User: The target is ATP synthase subunit delta from Flavobacteriales.

Target sequence: MRISRAAIRYSKASLEYAIEKKVTSIIKNDFEYILLVLSNSDELNKFLPNPVISSRLKLDILHRIFPNLSKTTKSVIKLLSNKRRLSILGQVAEDFIHRLKIYEGKTTATVTTAIPLNEELKALVQEKVKSISNKLDVELINKVDPSIIGGMILNIEGKELNASVTNQIESYRRSLISNKNIA

Starting minibinder: SAEIRAEARRLAEYFARFSTPEEAAEDAANDQDFDSEEPYSPEELRQMQRVYAPVARKYGLPPTLN

Folding the sequences together gives this model.
């Protein structure tokens, strides 16, 4: 099933806000409970998408059903209400949890080189990988394999990056090695 | 509450970062009054109770909205 483009925008914004405010776990727990109730209430699932019902009424019922939500979760729901998007609350919650799982999961990029990268080079490779992959947090592991040909091999979560990405990163590596005594 | 409204406004600023100008214009057109205090119609109250009552029973909430 295709998730709403709007739901993705709200989910991404909410996650970045929650990361900044350090409340990701609290909001995750709140959204998990919201999804549990939604999955078990046909009445609520028919109610929220009904365009005849005002956002004010939808918001009030949600506050009554979920009286113990955190302030930030209530603020996300208020934002959705103000934009007449309460119909996608479930999609927002689901996508948030999915994106948070990826963020909290160890996102590992493995770079295989013939000789070890120093810490400065590791940081640059890490930042370039974040930029290219659009990952929020990347742990870089440098595997050294003297037998490789062609400089380096990059994998994110077990998937090898394409040759053009690898070439861009290798170019940065060569630039830094030529400027500094690092390896 | 005023605290929730203030945080929702800050969150809206984060949302704008993920919007194209066209999406932002659509969202502005969808904006509505945040603090309507008009009484609910009898039909609205009945709709609220129909949704609330089964959930309240299942999850141990107060049995009525009031």

All structures and effects discussed here come from computation, not from experiment.

The first trial is N to L at position 30, in the binder's second helix, where N30 rests against target K83. True or false: this mutation is predicted to favor binding.

Advisor: True, and the variant becomes the current lead. L30 still touches target K83 and adds a backbone hydrogen bond to R84. Binder S19 gains a hydrogen bond to target R9, while binder E26 and F34 lose their bonds to target R85 and K78. The benefit may reflect a shift in pose more than leucine itself.

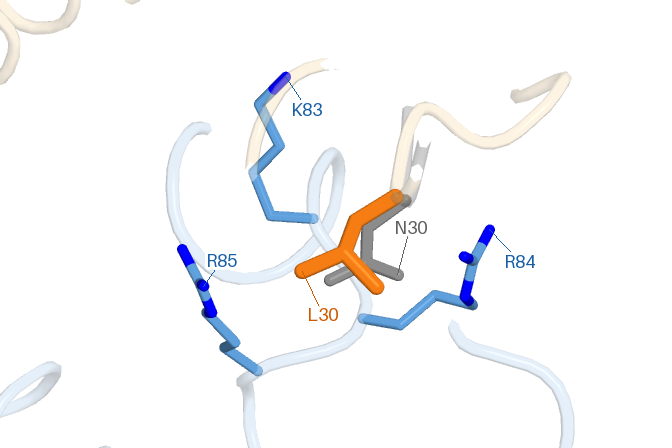
N to L at position 30, with the old side chain gray, the new one orange, and target K83, R84 and R85 blue. Only one of the repeated predictions is pictured each time, with dashes for its possible hydrogen bonds; the text counts only contacts that most of the models share.

User: In the same helix, E23 forms salt bridges with target R5 and R9, and D27 with R9 and R85. Is E to D at position 23, with D to G at position 27, likely to harm binding?

Advisor: Yes, likely harmful, so both are dropped. D23 has no stable partner, G27 only grazes target K83, and binder S19 loses its bond to target R9. Shortening one acid and removing the other probably leaves the arginines unpaired, though the two effects cannot be separated.

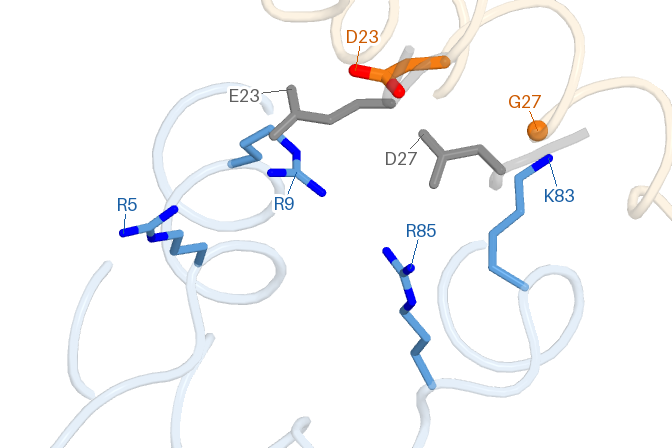
E to D at position 23 and D to G at position 27, with target R5, R9, K83 and R85.

User: The binder's terminal N66 brushes target R64. With N to Q at position 66, is it predicted to bind less well than the current lead?

Advisor: No, about as well, and N66 stays. Q66 makes a backbone hydrogen bond to target R64, which may be worth little at a mobile chain end.

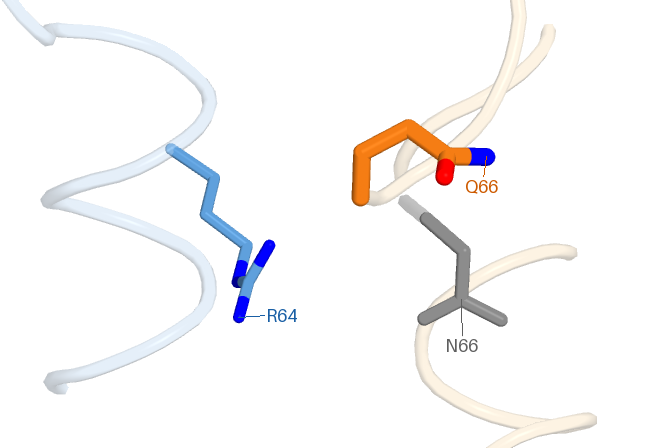
N to Q at position 66, beside target R64.

User: E44, in the binder's third helix, lies against target L57. Would E to I at position 44 be expected to mature affinity?

Advisor: No, predicted affinity stays flat, and E44 remains. I44 meets the same leucine, binder Y40 gains a hydrogen bond to target R56, and binder L65 leaves target I61. Glutamate's carbon stem may already cover the leucine adequately.

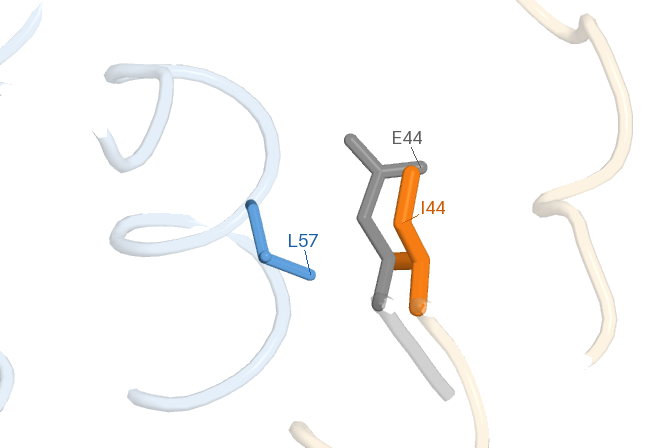
E to I at position 44, beside target L57.

User: Binder F15, in the first helix, contacts target R9 and Y10, while binder Q47, in the third, skims target I53. Weaker or stronger in the prediction: F to A at position 15 with Q to I at position 47?

Advisor: Stronger, and both join the current lead. A15 retains target Y10, I47 settles against target F47, and binder D27 now leans on target K83. Isoleucine plausibly suits the aromatic patch, and alanine may relieve crowding, but neither is tested alone.

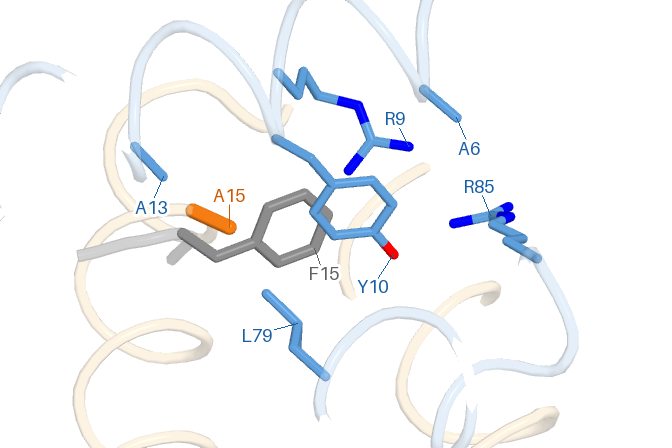
F to A at position 15, with nearby target residues including R9, Y10 and A13.

User: I4, in the binder's first helix, lies along target K71, K74 and K78, and binder loop residue D33 pairs with that K78. True or false: I to D at position 4 with D to Q at position 33 is predicted to favor binding.

Advisor: False; the pair is predicted to disfavor it and is discarded. D4 forms a salt bridge with target K71 but loses the broader packing, and Q33 finds no lasting partner. A new salt bridge from binder R10 to target E20 does not compensate. These lysines probably need cover along their stems as well as acids at their tips.

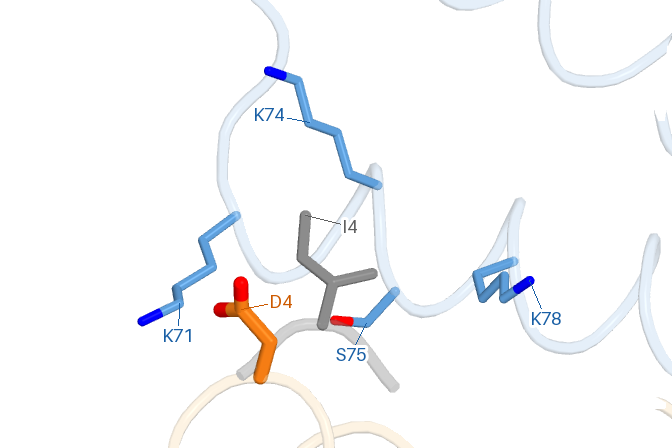
I to D at position 4, with target K71, K74, S75 and K78.

User: Binder L30 now makes just its backbone hydrogen bond to target R84. Is the reversion, L to N at position 30, expected to bind less well?

Advisor: No, about equally well, so L30 is retained. N30 makes the same backbone bond, suggesting that the side chain matters little in this background.

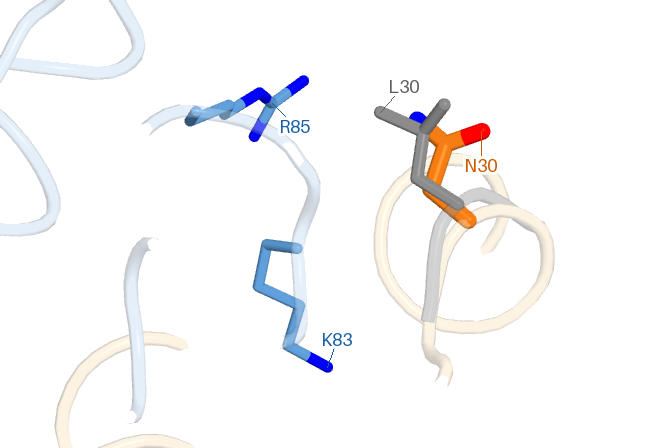
L to N at position 30, near target K83 and R85.

User: M48, in the binder's third helix, touches target L57, D60 and I61. Would M to A at position 48 count as affinity-maturing in the model?

Advisor: No, computed affinity is about level, and M48 stays. A48 contacts target F47, L57 and I61. Binder E44 and Y40 gain hydrogen bonds to target S54 and R56, though Y40 stops resting on target D60. These adjustments may offset the lost bulk.

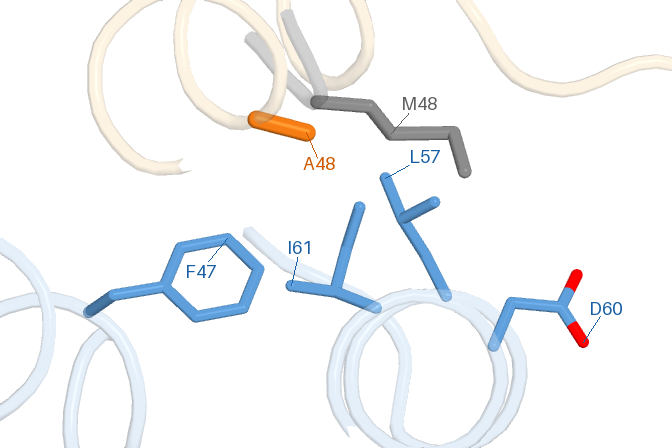
M to A at position 48, with target F47, L57, D60 and I61.

User: Further along that helix, V51 sits against target L44 and F47, and Y59 touches target V37 and hydrogen-bonds to N40. Is V to A at position 51, with Y to R at position 59, likely to hurt binding?

Advisor: Yes, it likely hurts, and neither is kept. A51 holds target F47 but loses L44. R59 keeps target V37 and bonds to Y33 instead of N40. Reduced nonpolar cover, a charge beside a greasy surface, or both could be responsible.

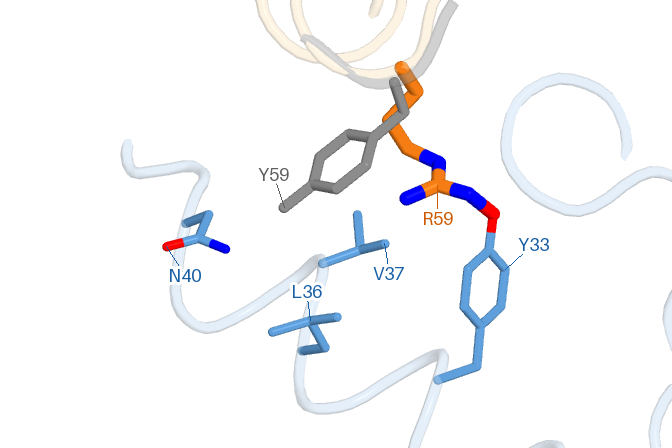
Y to R at position 59, with target Y33, L36, V37 and N40.

User: A12, in the binder's first helix, scarcely reaches target L79, and E26, in the second, currently has a salt bridge to target R85. Is predicted binding weaker or stronger with A to D at position 12 and E to I at position 26?

Advisor: Stronger, making this the current lead. D12 rests on target L79 and forms a salt bridge with K83, while I26 gives up the bridge to target R85. In the binder's loop, F34 gains contact with target R84, and D35 pairs with target K78. Another acid near K83 plausibly helps, although the gain belongs to both mutations together.

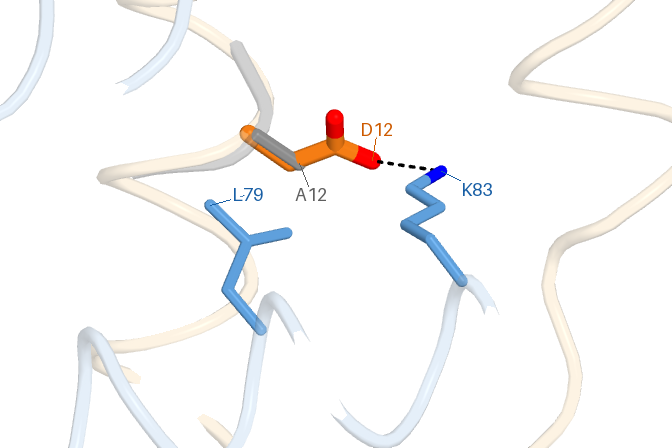
A to D at position 12, beside target L79 and K83.

User: True or false: D to F at position 12, replacing that aspartate against target L79 and K83, should favor binding in the model.

Advisor: False; modelled binding suffers, so D12 stays. F12 touches both residues but cannot form the salt bridge, and binder L30 and F34 lose their contacts with target R84. Charge appears more useful here than bulk.

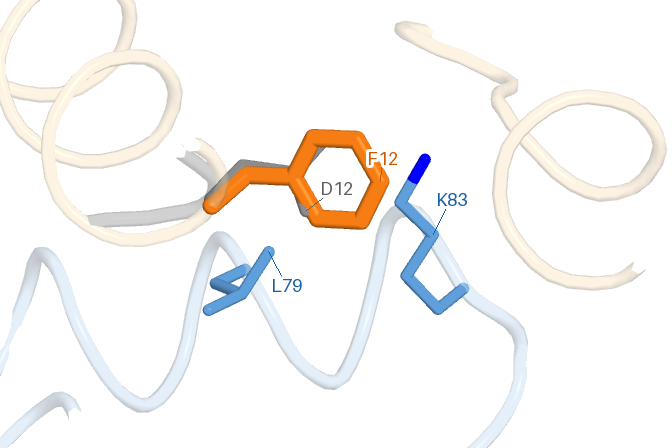
D to F at position 12, beside target L79 and K83.

User: Binder loop residue D31 also lies against target K83 and pairs with its charge. Is D to A at position 31 likely to be harmful?

Advisor: Yes, likely harmful, and D31 is kept. A31 makes only glancing contact with target N82 and K83, and binder F34 slips off target N82 and R84. The salt bridge probably helps hold the loop in place.

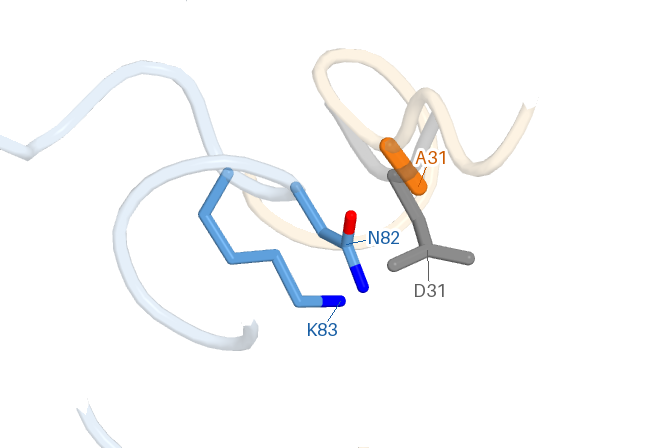
D to A at position 31, near target N82 and K83.

User: F34, in that loop, contacts target S55, R56, S81, N82 and R84, and binder L30 bonds to that R84 through its backbone. Is L to N at position 30, with F to D at position 34, predicted to bind less well?

Advisor: No, roughly as well, and the current lead stands. N30 only brushes target N82 through R85, D34 keeps just target R56, and binder D35 loses its bridge to target K78. The contacts do not explain why these losses cost so little.

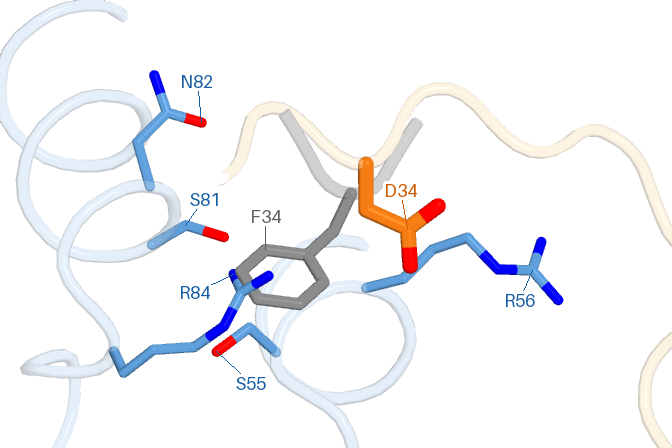
F to D at position 34, with target S55, R56, S81, N82 and R84.

User: L11, in the binder's first helix, nestles among target Y17, S75 and V76. Would L to E at position 11 be expected to mature affinity?

Advisor: No, predicted affinity erodes sharply, and L11 stays. The variant cannot be placed reliably on the target, so its contacts are unknown. Burying a charge in a largely nonpolar pocket is the likely problem.

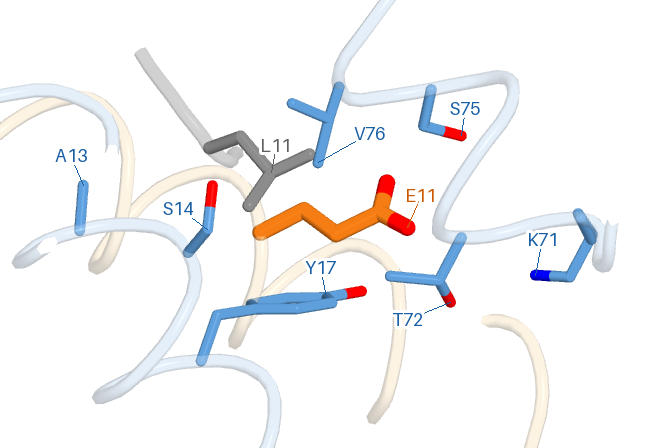
L to E at position 11, overlaid on the current lead's pose, with target residues including Y17, S75 and V76.

User: Binder L11 occupies that same pocket, while K58, in the binder's third helix, hardly meets target N40. Weaker or stronger, as computed: L to Y at position 11 with K to N at position 58?

Advisor: Weaker, so neither carries forward. Y11 keeps the pocket contacts, adds target S14 and hydrogen-bonds to T72. N58 remains marginal, and binder R50 reaches target E43. The added contacts do not explain the decline; tyrosine may be too large or polar, but position 58 could contribute.

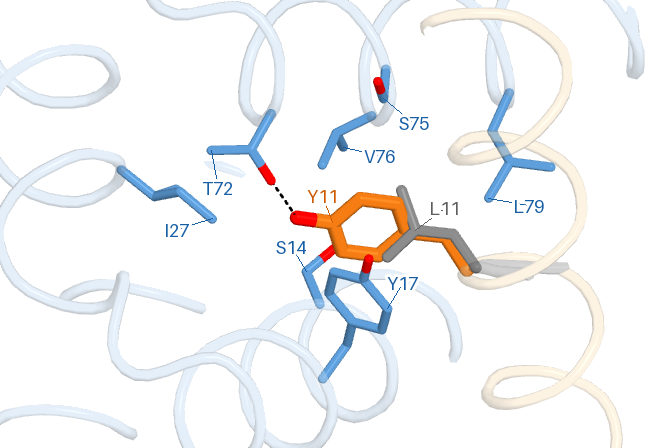
L to Y at position 11, with target residues including S14, Y17, T72, S75 and V76.

User: Which design comes out best overall?

Advisor: The current lead, which is predicted to bind far better than the start. It carries A to D at position 12, F to A at position 15, E to I at position 26, N to L at position 30 and Q to I at position 47.

Final sequence: SAEIRAEARRLDEYAARFSTPEEAAIDAALDQDFDSEEPYSPEELRIMQRVYAPVARKYGLPPTLN

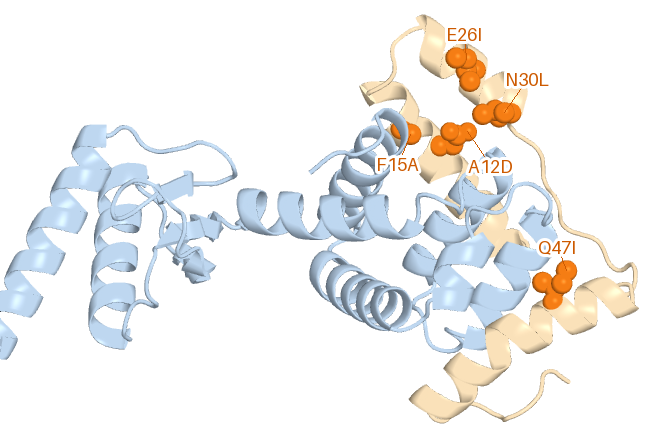
The final complex, with the target pale blue, the binder pale orange and side chains that differ from the start as orange spheres.

User: What does this target want from a binder?

Advisor: The predictions favor acids facing its basic residues: binder D12 and D31 at target K83, and binder E23 and D27 at target R5, R9 and R85. They also favor leucine at binder position 11, against target Y17 and V76.

Paired mutations suggest, less firmly, a small residue at binder position 15, an acid at 33, and nonpolar or aromatic side chains at 4, 47, 51 and 59, covering the target's lysine stems, F47, L44 and V37. Binder positions 30, 34, 44, 48 and 66 tolerate the alternatives tried.

The predictions argue against removing or shortening the key acids, thinning the nonpolar cover and, above all, putting an acid at position 11.